The target is a DUF86 domain-containing protein from Micrococcales, and the binder is a nanobody of 126 residues. The site is a mostly helical surface where hydrophobic side chains lie among charged ones. Every structure and binding outcome here comes from prediction, and none has been measured in an experiment.

Target sequence: MREASKALDTAERLLRTCDQVARIVALGREPFEEDLRTRWAIEMGLIRLGEEVSRLPEHARESYPDQPWRIIIAMRNMAAHQYDDLTSDRVWKTLTDDIPRLRDYLADVMLPGLRGEAGRS

Starting nanobody: QVQLQESGGGLVQAGGSLRLSCAASGSLFSINVRGWYRQAPGKEREFVAGITTDGDTDYADSVKGRFTISRDNAKNTVYLQMNSLKPEDTAVYYCAVVRIWYSIYPRYDVEDVDYWGQGTQVTVSS

Modelled complex:
Amino acid sequence: MREASKALDTAERLLRTCDQVARIVALGREPFEEDLRTRWAIEMGLIRLGEEVSRLPEHARESYPDQPWRIIIAMRNMAAHQYDDLTSDRVWKTLTDDIPRLRDYLADVMLPGLRGEAGRS
Amino acid sequence: QVQLQESGGGLVQAGGSLRLSCAASGSLFSINVRGWYRQAPGKEREFVAGITTDGDTDYADSVKGRFTISRDNAKNTVYLQMNSLKPEDTAVYYCAVVRIWYSIYPRYDVEDVDYWGQGTQVTVSS
Repeated sequence: MREASKALDTAERLLRTCDQVARIVALGREPFEEDLRTRWAIEMGLIRLGEEVSRLPEHARESYPDQPWRIIIAMRNMAAHQYDDLTSDRVWKTLTDDIPRLRDYLADVMLPGLRGEAGRS
Repeated sequence: QVQLQESGGGLVQAGGSLRLSCAASGSLFSINVRGWYRQAPGKEREFVAGITTDGDTDYADSVKGRFTISRDNAKNTVYLQMNSLKPEDTAVYYCAVVRIWYSIYPRYDVEDVDYWGQGTQVTVSS
């Protein structure tokens, strides 16, 4: 009951963070590569994703095991500590391929599943 | 610097089995994929199997159910168990290391590989 509500709240926050990152990405690759403000905003967005995943209850992560939750948490540490080692191409692939994929999973699979569980209890 | 040493290739009859090994030396990335790729004569190098630091696996469709990737963290070695081998599996097999850095999902594109092994020949006779 309490864990189901926390999982739902956290998954909704994750979805919002994915959407916030997508809005910044929609400005284009050039601002990402050339505008320090855009790069810092993206870096903070990635840090927030990892932090929010770390707040998912363990049972929620175990119930949806086909997402790489541990990798997302580790990305937060790398973003926070290895800023100067960023390669624009790999980060851009993550922003344009992986974040939308995670976003769609949250919207189409995890949130409906969590809401369905809450409706049955 | 990472050095990769493959072993276990050879000649085998169709339907047979082989086990490839890839020992890594040097400092691996903390989050990585260890993988196997192959290149048949006249073809592009293609993904075969991958395993993440957490033990999650992925396979090319052409080998699912026949090949199994595994890792031994104590020996810093990955293995590819190849069962029910077909002549179409004939290729040079390469082990690889891919850094997962700011990536959420593993990538298996050849251009994203950070380190390659020297390759080991697998030949499957009909």

Residues are numbered sequentially along each chain, without an antibody numbering scheme. The starting design reaches the target mainly through CDR3, whose I100, W101, Y102, I104 and Y105 cover a patch that includes the target's I71, M75, M78, L86 and V91. Around them, the binder's D54 pairs with target R70, R107 with target D98, D112 with target K93, and D114 with target R90. This design is the running best to begin with, and each mutant is built on the running best and compared with it.

Y102L with Y105K, both in CDR3, is predicted to impair binding severely. In the starting design, Y102 rests against the target's A79, L86 and V91, while Y105 lies along P68, R101 and L102 and hydrogen-bonds to Q67. The mutant has no reliable pose, so its contacts cannot be read. Losing both aromatic rings plausibly removes much of the loop's grip, though the blame cannot be divided between them.

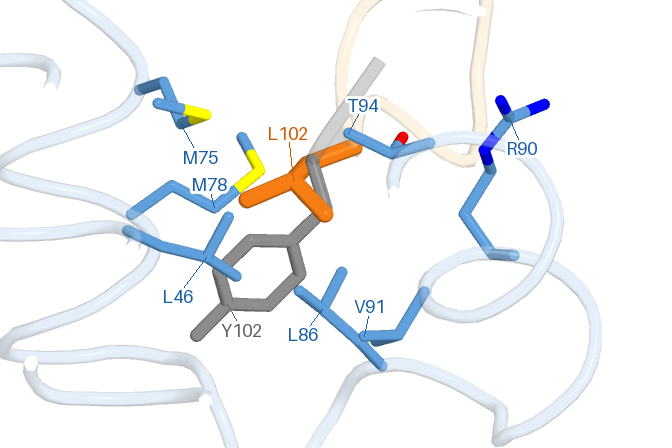
Y102L beside target M75, L86 and V91, with the old side chain in gray, the new one in orange and target residues in blue. In every panel, a dashed line is a polar contact in that particular model; the text follows the consensus of the predictions, so the two can differ.

R34M in CDR1 and P106V in CDR3 are together predicted to improve binding. Position 34 has no lasting contact with the target as either residue, and V106 only grazes target I71, where the proline had no stable contact. So small a change hardly explains the gain, which may come from how the loops are held. Both replacements enter the running best.

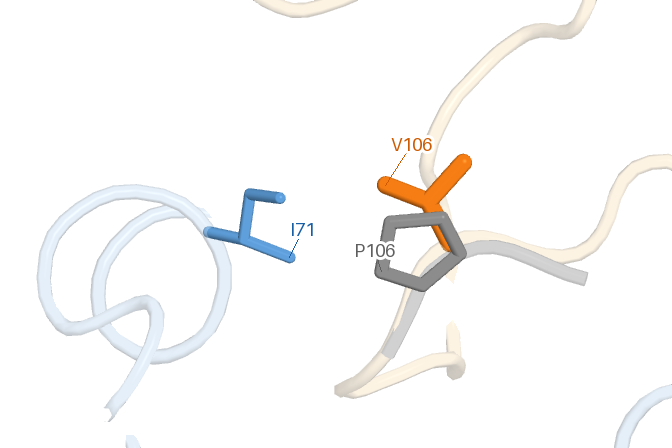
P106V next to target I71.

The mutant carrying I31Q and Y102F is predicted to impair binding sharply. I31, in CDR1, had leaned on target R70 and I71, and Y102 had sat among target L46, A79, L86 and V91. No trustworthy pose emerges for the mutant. Glutamine makes a greasy contact polar and phenylalanine removes a hydroxyl, and either could be responsible.

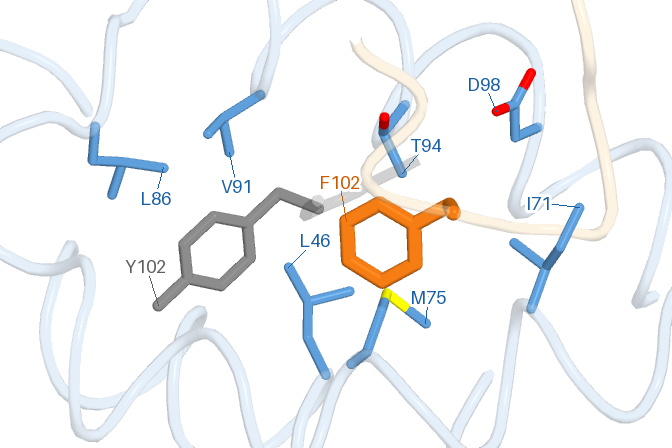
Y102F overlaid on the running best's pose, near target L46, L86 and V91.

Combining W101F with Y102F is predicted to impair binding by a wide margin. W101 had spread across target M78, Q82, D85 and R90, next to the hydrophobic patch occupied by Y102. Both positions stay aromatic, yet again the complex cannot be placed with confidence. The shared Y102F becomes a suspect, although neither mutant tests it alone.

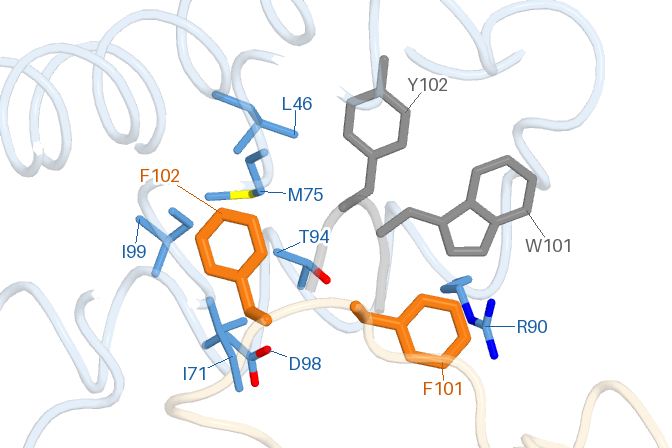
W101F and Y102F overlaid on the running best's pose, with target L46, M75 and R90.

S103L plus R107K, both in CDR3, is predicted to impair binding. The small S103 had only brushed the target, whereas leucine settles against target M75, M78, L86, V91 and T94. Meanwhile, position 107 loses its salt bridge to target D98 and its hydrogen bond to the backbone of target K93. The nanobody adopts a different pose, with leucine on much of the patch Y102 had used, so these contacts are not simply additions to the old interface.

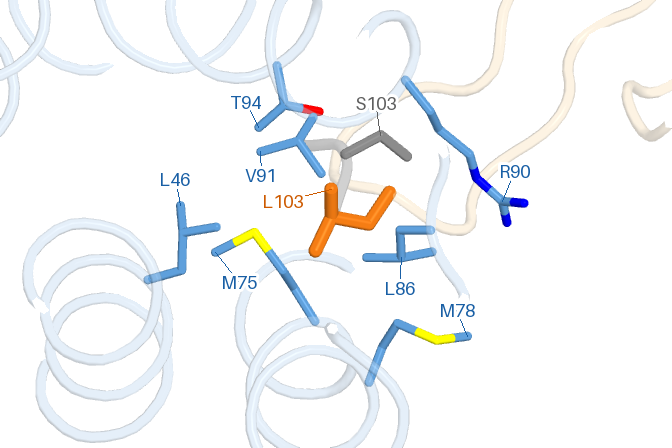
S103L among target M75, M78, L86, V91 and T94.

On its own, R107K is predicted to impair binding heavily. Lysine keeps the salt bridge to target D98 but drops the hydrogen bond to the target's K93 backbone, and a new bond from the binder's S103 to D98 does not compensate. Positive charge is evidently not enough here. Arginine's longer reach and flat guanidinium group, which donates hydrogen bonds in several directions, probably secure this part of the loop in a way that lysine cannot.

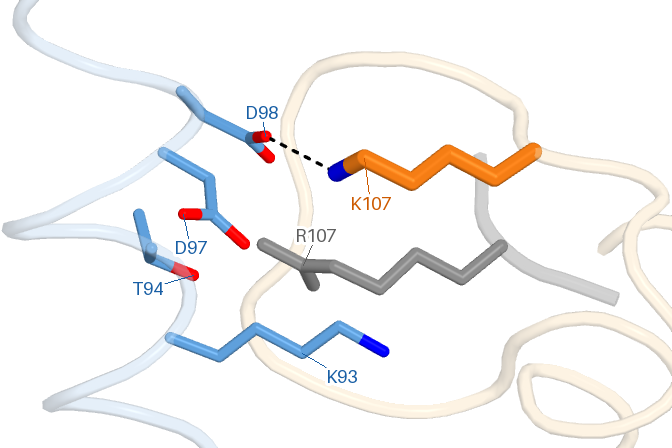
R107K near target K93, T94, D97 and D98.

W101Q, another single replacement in CDR3, is predicted to improve binding. Glutamine keeps the contact with target M78 and gives up those the tryptophan made with Q82, D85 and R90. Nearby, the binder's R99 now lies against target R90, and D112 trades its salt bridge with target K93 and its backbone bond to R90 for a salt bridge with R90. A slimmer, polar side chain may suit this largely polar edge and leave R90 room to find better partners. Q101 joins the running best.

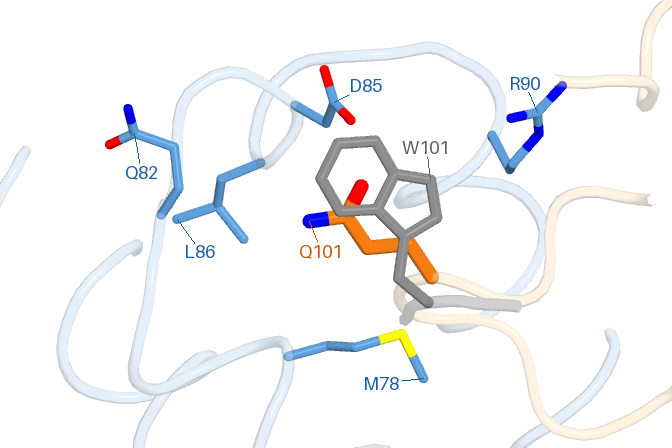
W101Q with target M78, Q82, D85, L86 and R90.

For D54E, Y102L and E111I together, the change is predicted to impair binding greatly. In CDR2, E54 preserves the salt bridge to target R70. L102 touches a broad hydrophobic stretch of the target, including L46, M75, M78 and L86, but lacks the tyrosine's hydrogen bond to the backbone of target Q82. I111, in CDR3, loses the backbone bond that glutamate made with target R90. The lost polar contacts may outweigh the added packing, but no single replacement can be singled out.

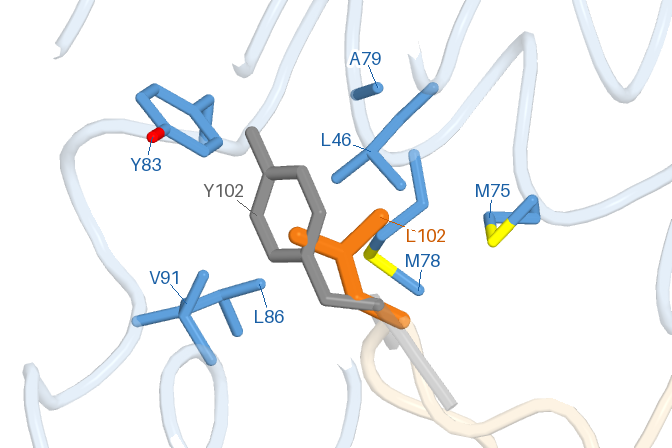
Y102L surrounded by target L46, M75, M78, Y83, L86 and V91.

The CDR3 trio R99K, S103N and D112P is predicted to impair binding substantially. K99 makes a backbone hydrogen bond to target R90 where the arginine had lain against it, and N103, like the serine, only skims the target. P112 cannot keep the aspartate's salt bridge to R90. That lost charge pair is a reasonable suspect, as is proline's constraint on the loop, though the replacements are not tested separately.

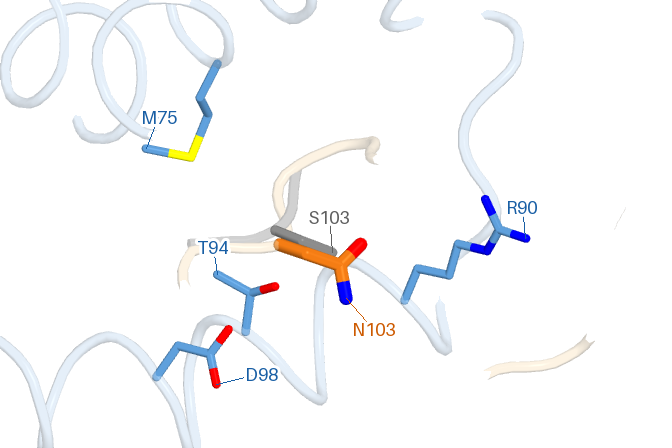
S103N near target M75, R90, T94 and D98.

Making D54Q, I100Y and R107N at once is predicted to impair binding steeply. Neutral Q54 stays beside target R70 without a salt bridge, although the binder's D56 picks one up. Y100 leaves the hydrophobic contacts that isoleucine had with target I71 and M78, and N107 is too short and uncharged to reproduce the pairing with target D98. Any of these losses could matter, and the one at 107 agrees with the earlier single lysine replacement.

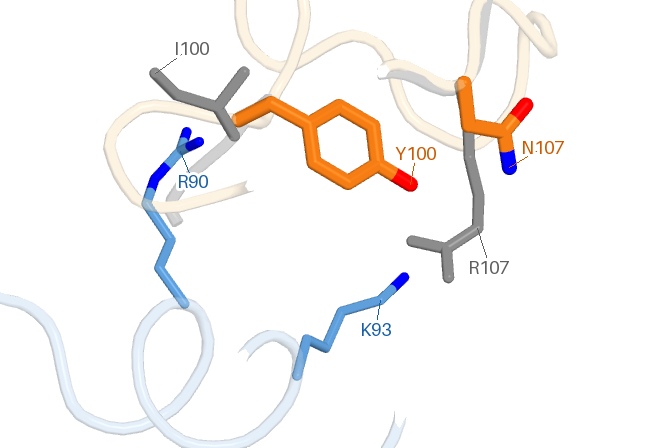
I100Y and R107N near target R90 and K93, with the earlier binder overlaid on the mutant's pose.

F29P, T53S and D114E, one in each CDR, are predicted to improve binding. Positions 29 and 53 make no persistent contact with the target before or after, and E114 loses the faint touch that aspartate had with target R90. The contacts do not account for the gain, and an effect on loop shape is only a guess. All three are carried into the running best.

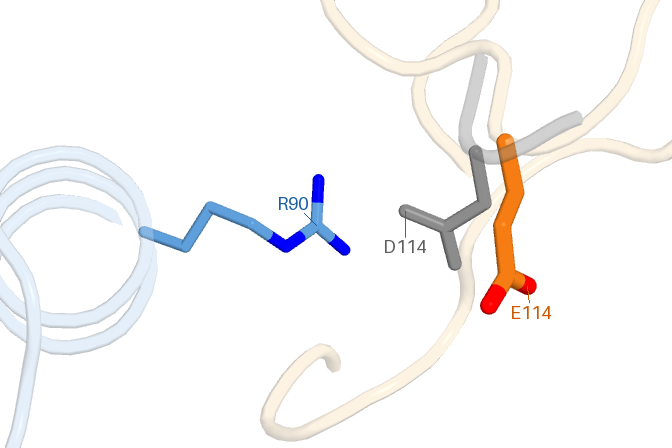
D114E and target R90.

In CDR1, V33I is predicted to impair binding. Valine and isoleucine both make only glancing contact with target I71, so the interface offers no clear explanation. The extra carbon may crowd the nanobody's own loops without gaining anything on the target.

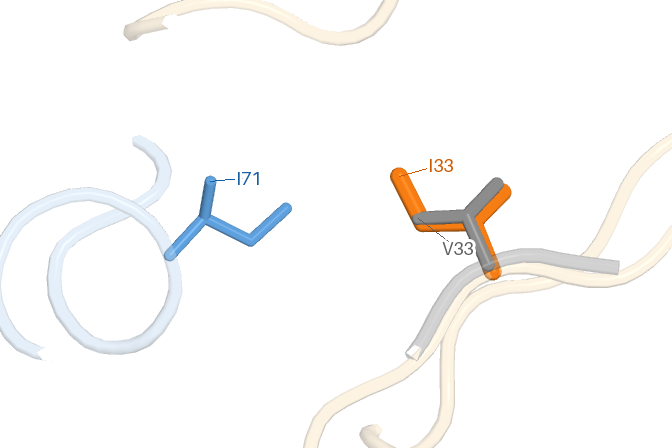
V33I beside target I71.

The single replacement S103K is predicted to impair binding. In the current running best, the serine hydrogen-bonds to target R90. Lysine loses that bond and only brushes target I71, M75, T94 and D98, while the binder's R99 and Q101 lose their backbone bonds to R90. A long, positive side chain seems a poor neighbor for that arginine, and since the leucine and asparagine mutants also fell behind, size may matter too.

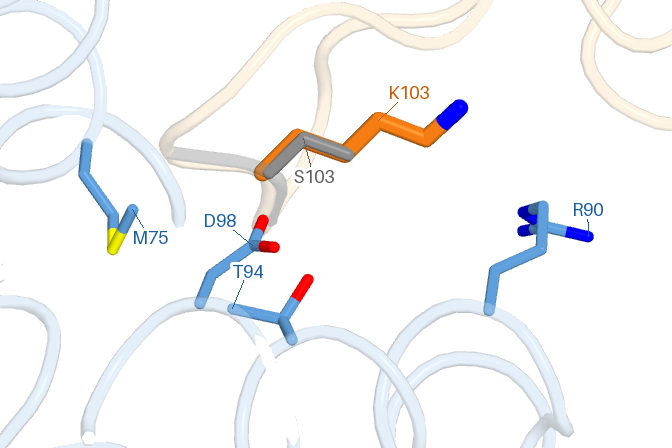
S103K among target M75, R90, T94 and D98.

R99V, I104H and R107Q, all in CDR3, are predicted to impair binding drastically. R99 had lain against target R90, I104 had nestled among target I72, T94, D98 and I99, and R107 had paired with D98. The mutant yields no dependable pose. A polar histidine is probably ill suited to the isoleucine's partly hydrophobic seat, but losing the arginine at 107 could be enough to explain the result.

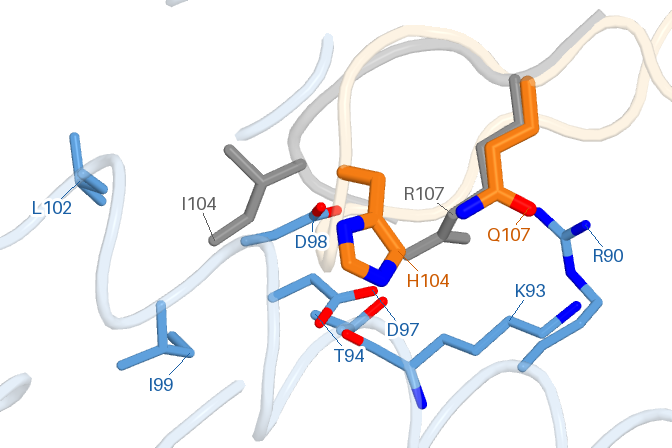
I104H and R107Q overlaid on the running best's pose, near target K93, T94, D98 and I99.

Pairing D54Y with Y102V is predicted to impair binding markedly. Y54 rests on target R70 and I71 but cannot form the aspartate's salt bridge. V102 keeps the backbone hydrogen bond to target T94, while its side chain meets target M75, M78 and L86 instead of T87 and V91. The binder's R99 also loses its hold on target R90, suggesting that the disturbance spreads along the loop.

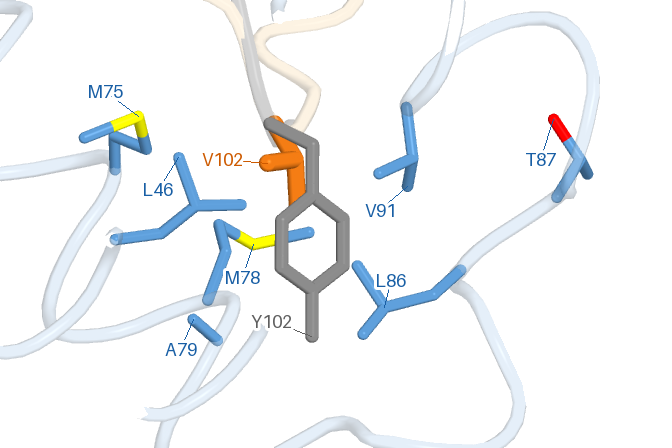
Y102V near target M75, M78, L86, T87 and V91.

Y102F together with R107K is predicted to impair binding strongly. Phenylalanine touches more of the target than tyrosine did, including L46, M75, M78, A79 and L86, and K107 retains the salt bridge to target D98. However, the binder's R99 and Q101 lose their backbone bonds to target R90. Because R107K was very costly alone in an earlier design, this mutant cannot establish what the missing hydroxyl does.

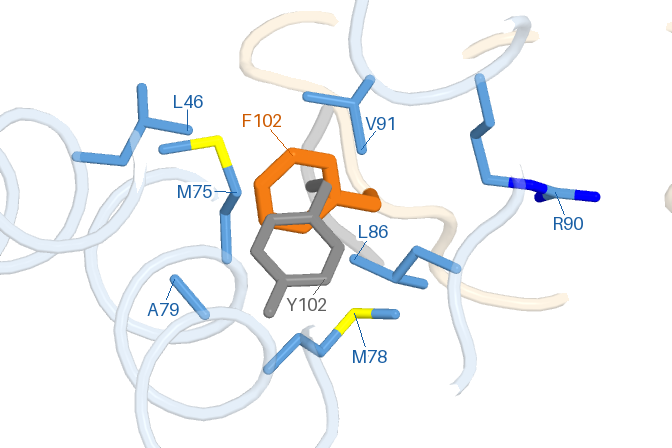
Y102F among target L46, M75, M78, A79, L86 and V91.

The best design overall carries F29P, R34M, T53S, W101Q, P106V and D114E. It is predicted to bind much better than the starting nanobody, and its interface is modelled with confidence.

Final nanobody: QVQLQESGGGLVQAGGSLRLSCAASGSLPSINVMGWYRQAPGKEREFVAGITSDGDTDYADSVKGRFTISRDNAKNTVYLQMNSLKPEDTAVYYCAVVRIQYSIYVRYDVEDVEYWGQGTQVTVSS

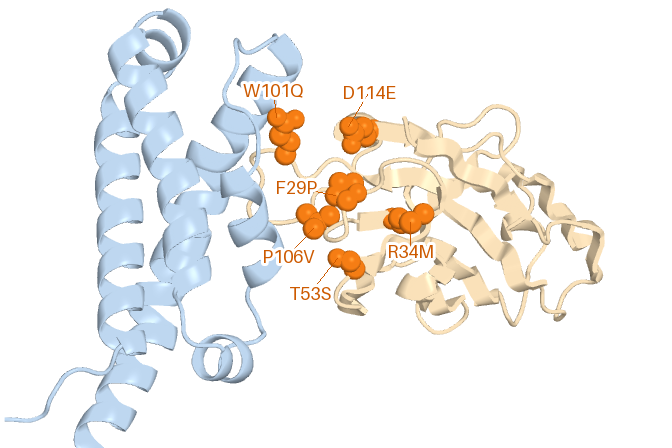
The final complex, with the target in pale blue, the binder in pale orange and side chains that differ from the start as orange spheres.

Against this target, the predictions favor a CDR3 that combines hydrophobic packing with well-placed polar bonds. The binder's I100 meets target I71, Y102 meets T87 and V91, I104 meets I72 and I99, and Y105 lies along Q67, P68, R101 and L102. Backbone hydrogen bonds tie this stretch to target T94 and D98. Keeping these side chains is the favored choice, especially tyrosine at 102, where every mutant with a substitute did far worse, although always alongside other replacements.

The clearest preferences come from single replacements: arginine over lysine at 107 opposite target D98, glutamine over tryptophan at 101, serine over lysine at 103 beside target R90, and valine over isoleucine at 33. With less direct support, the predictions also favor aspartates at 54 and 112 facing target R70 and R90. They argue against enlarging position 103, assuming that similar side chains are interchangeable, and giving up polar bonds for the sake of more hydrophobic contact.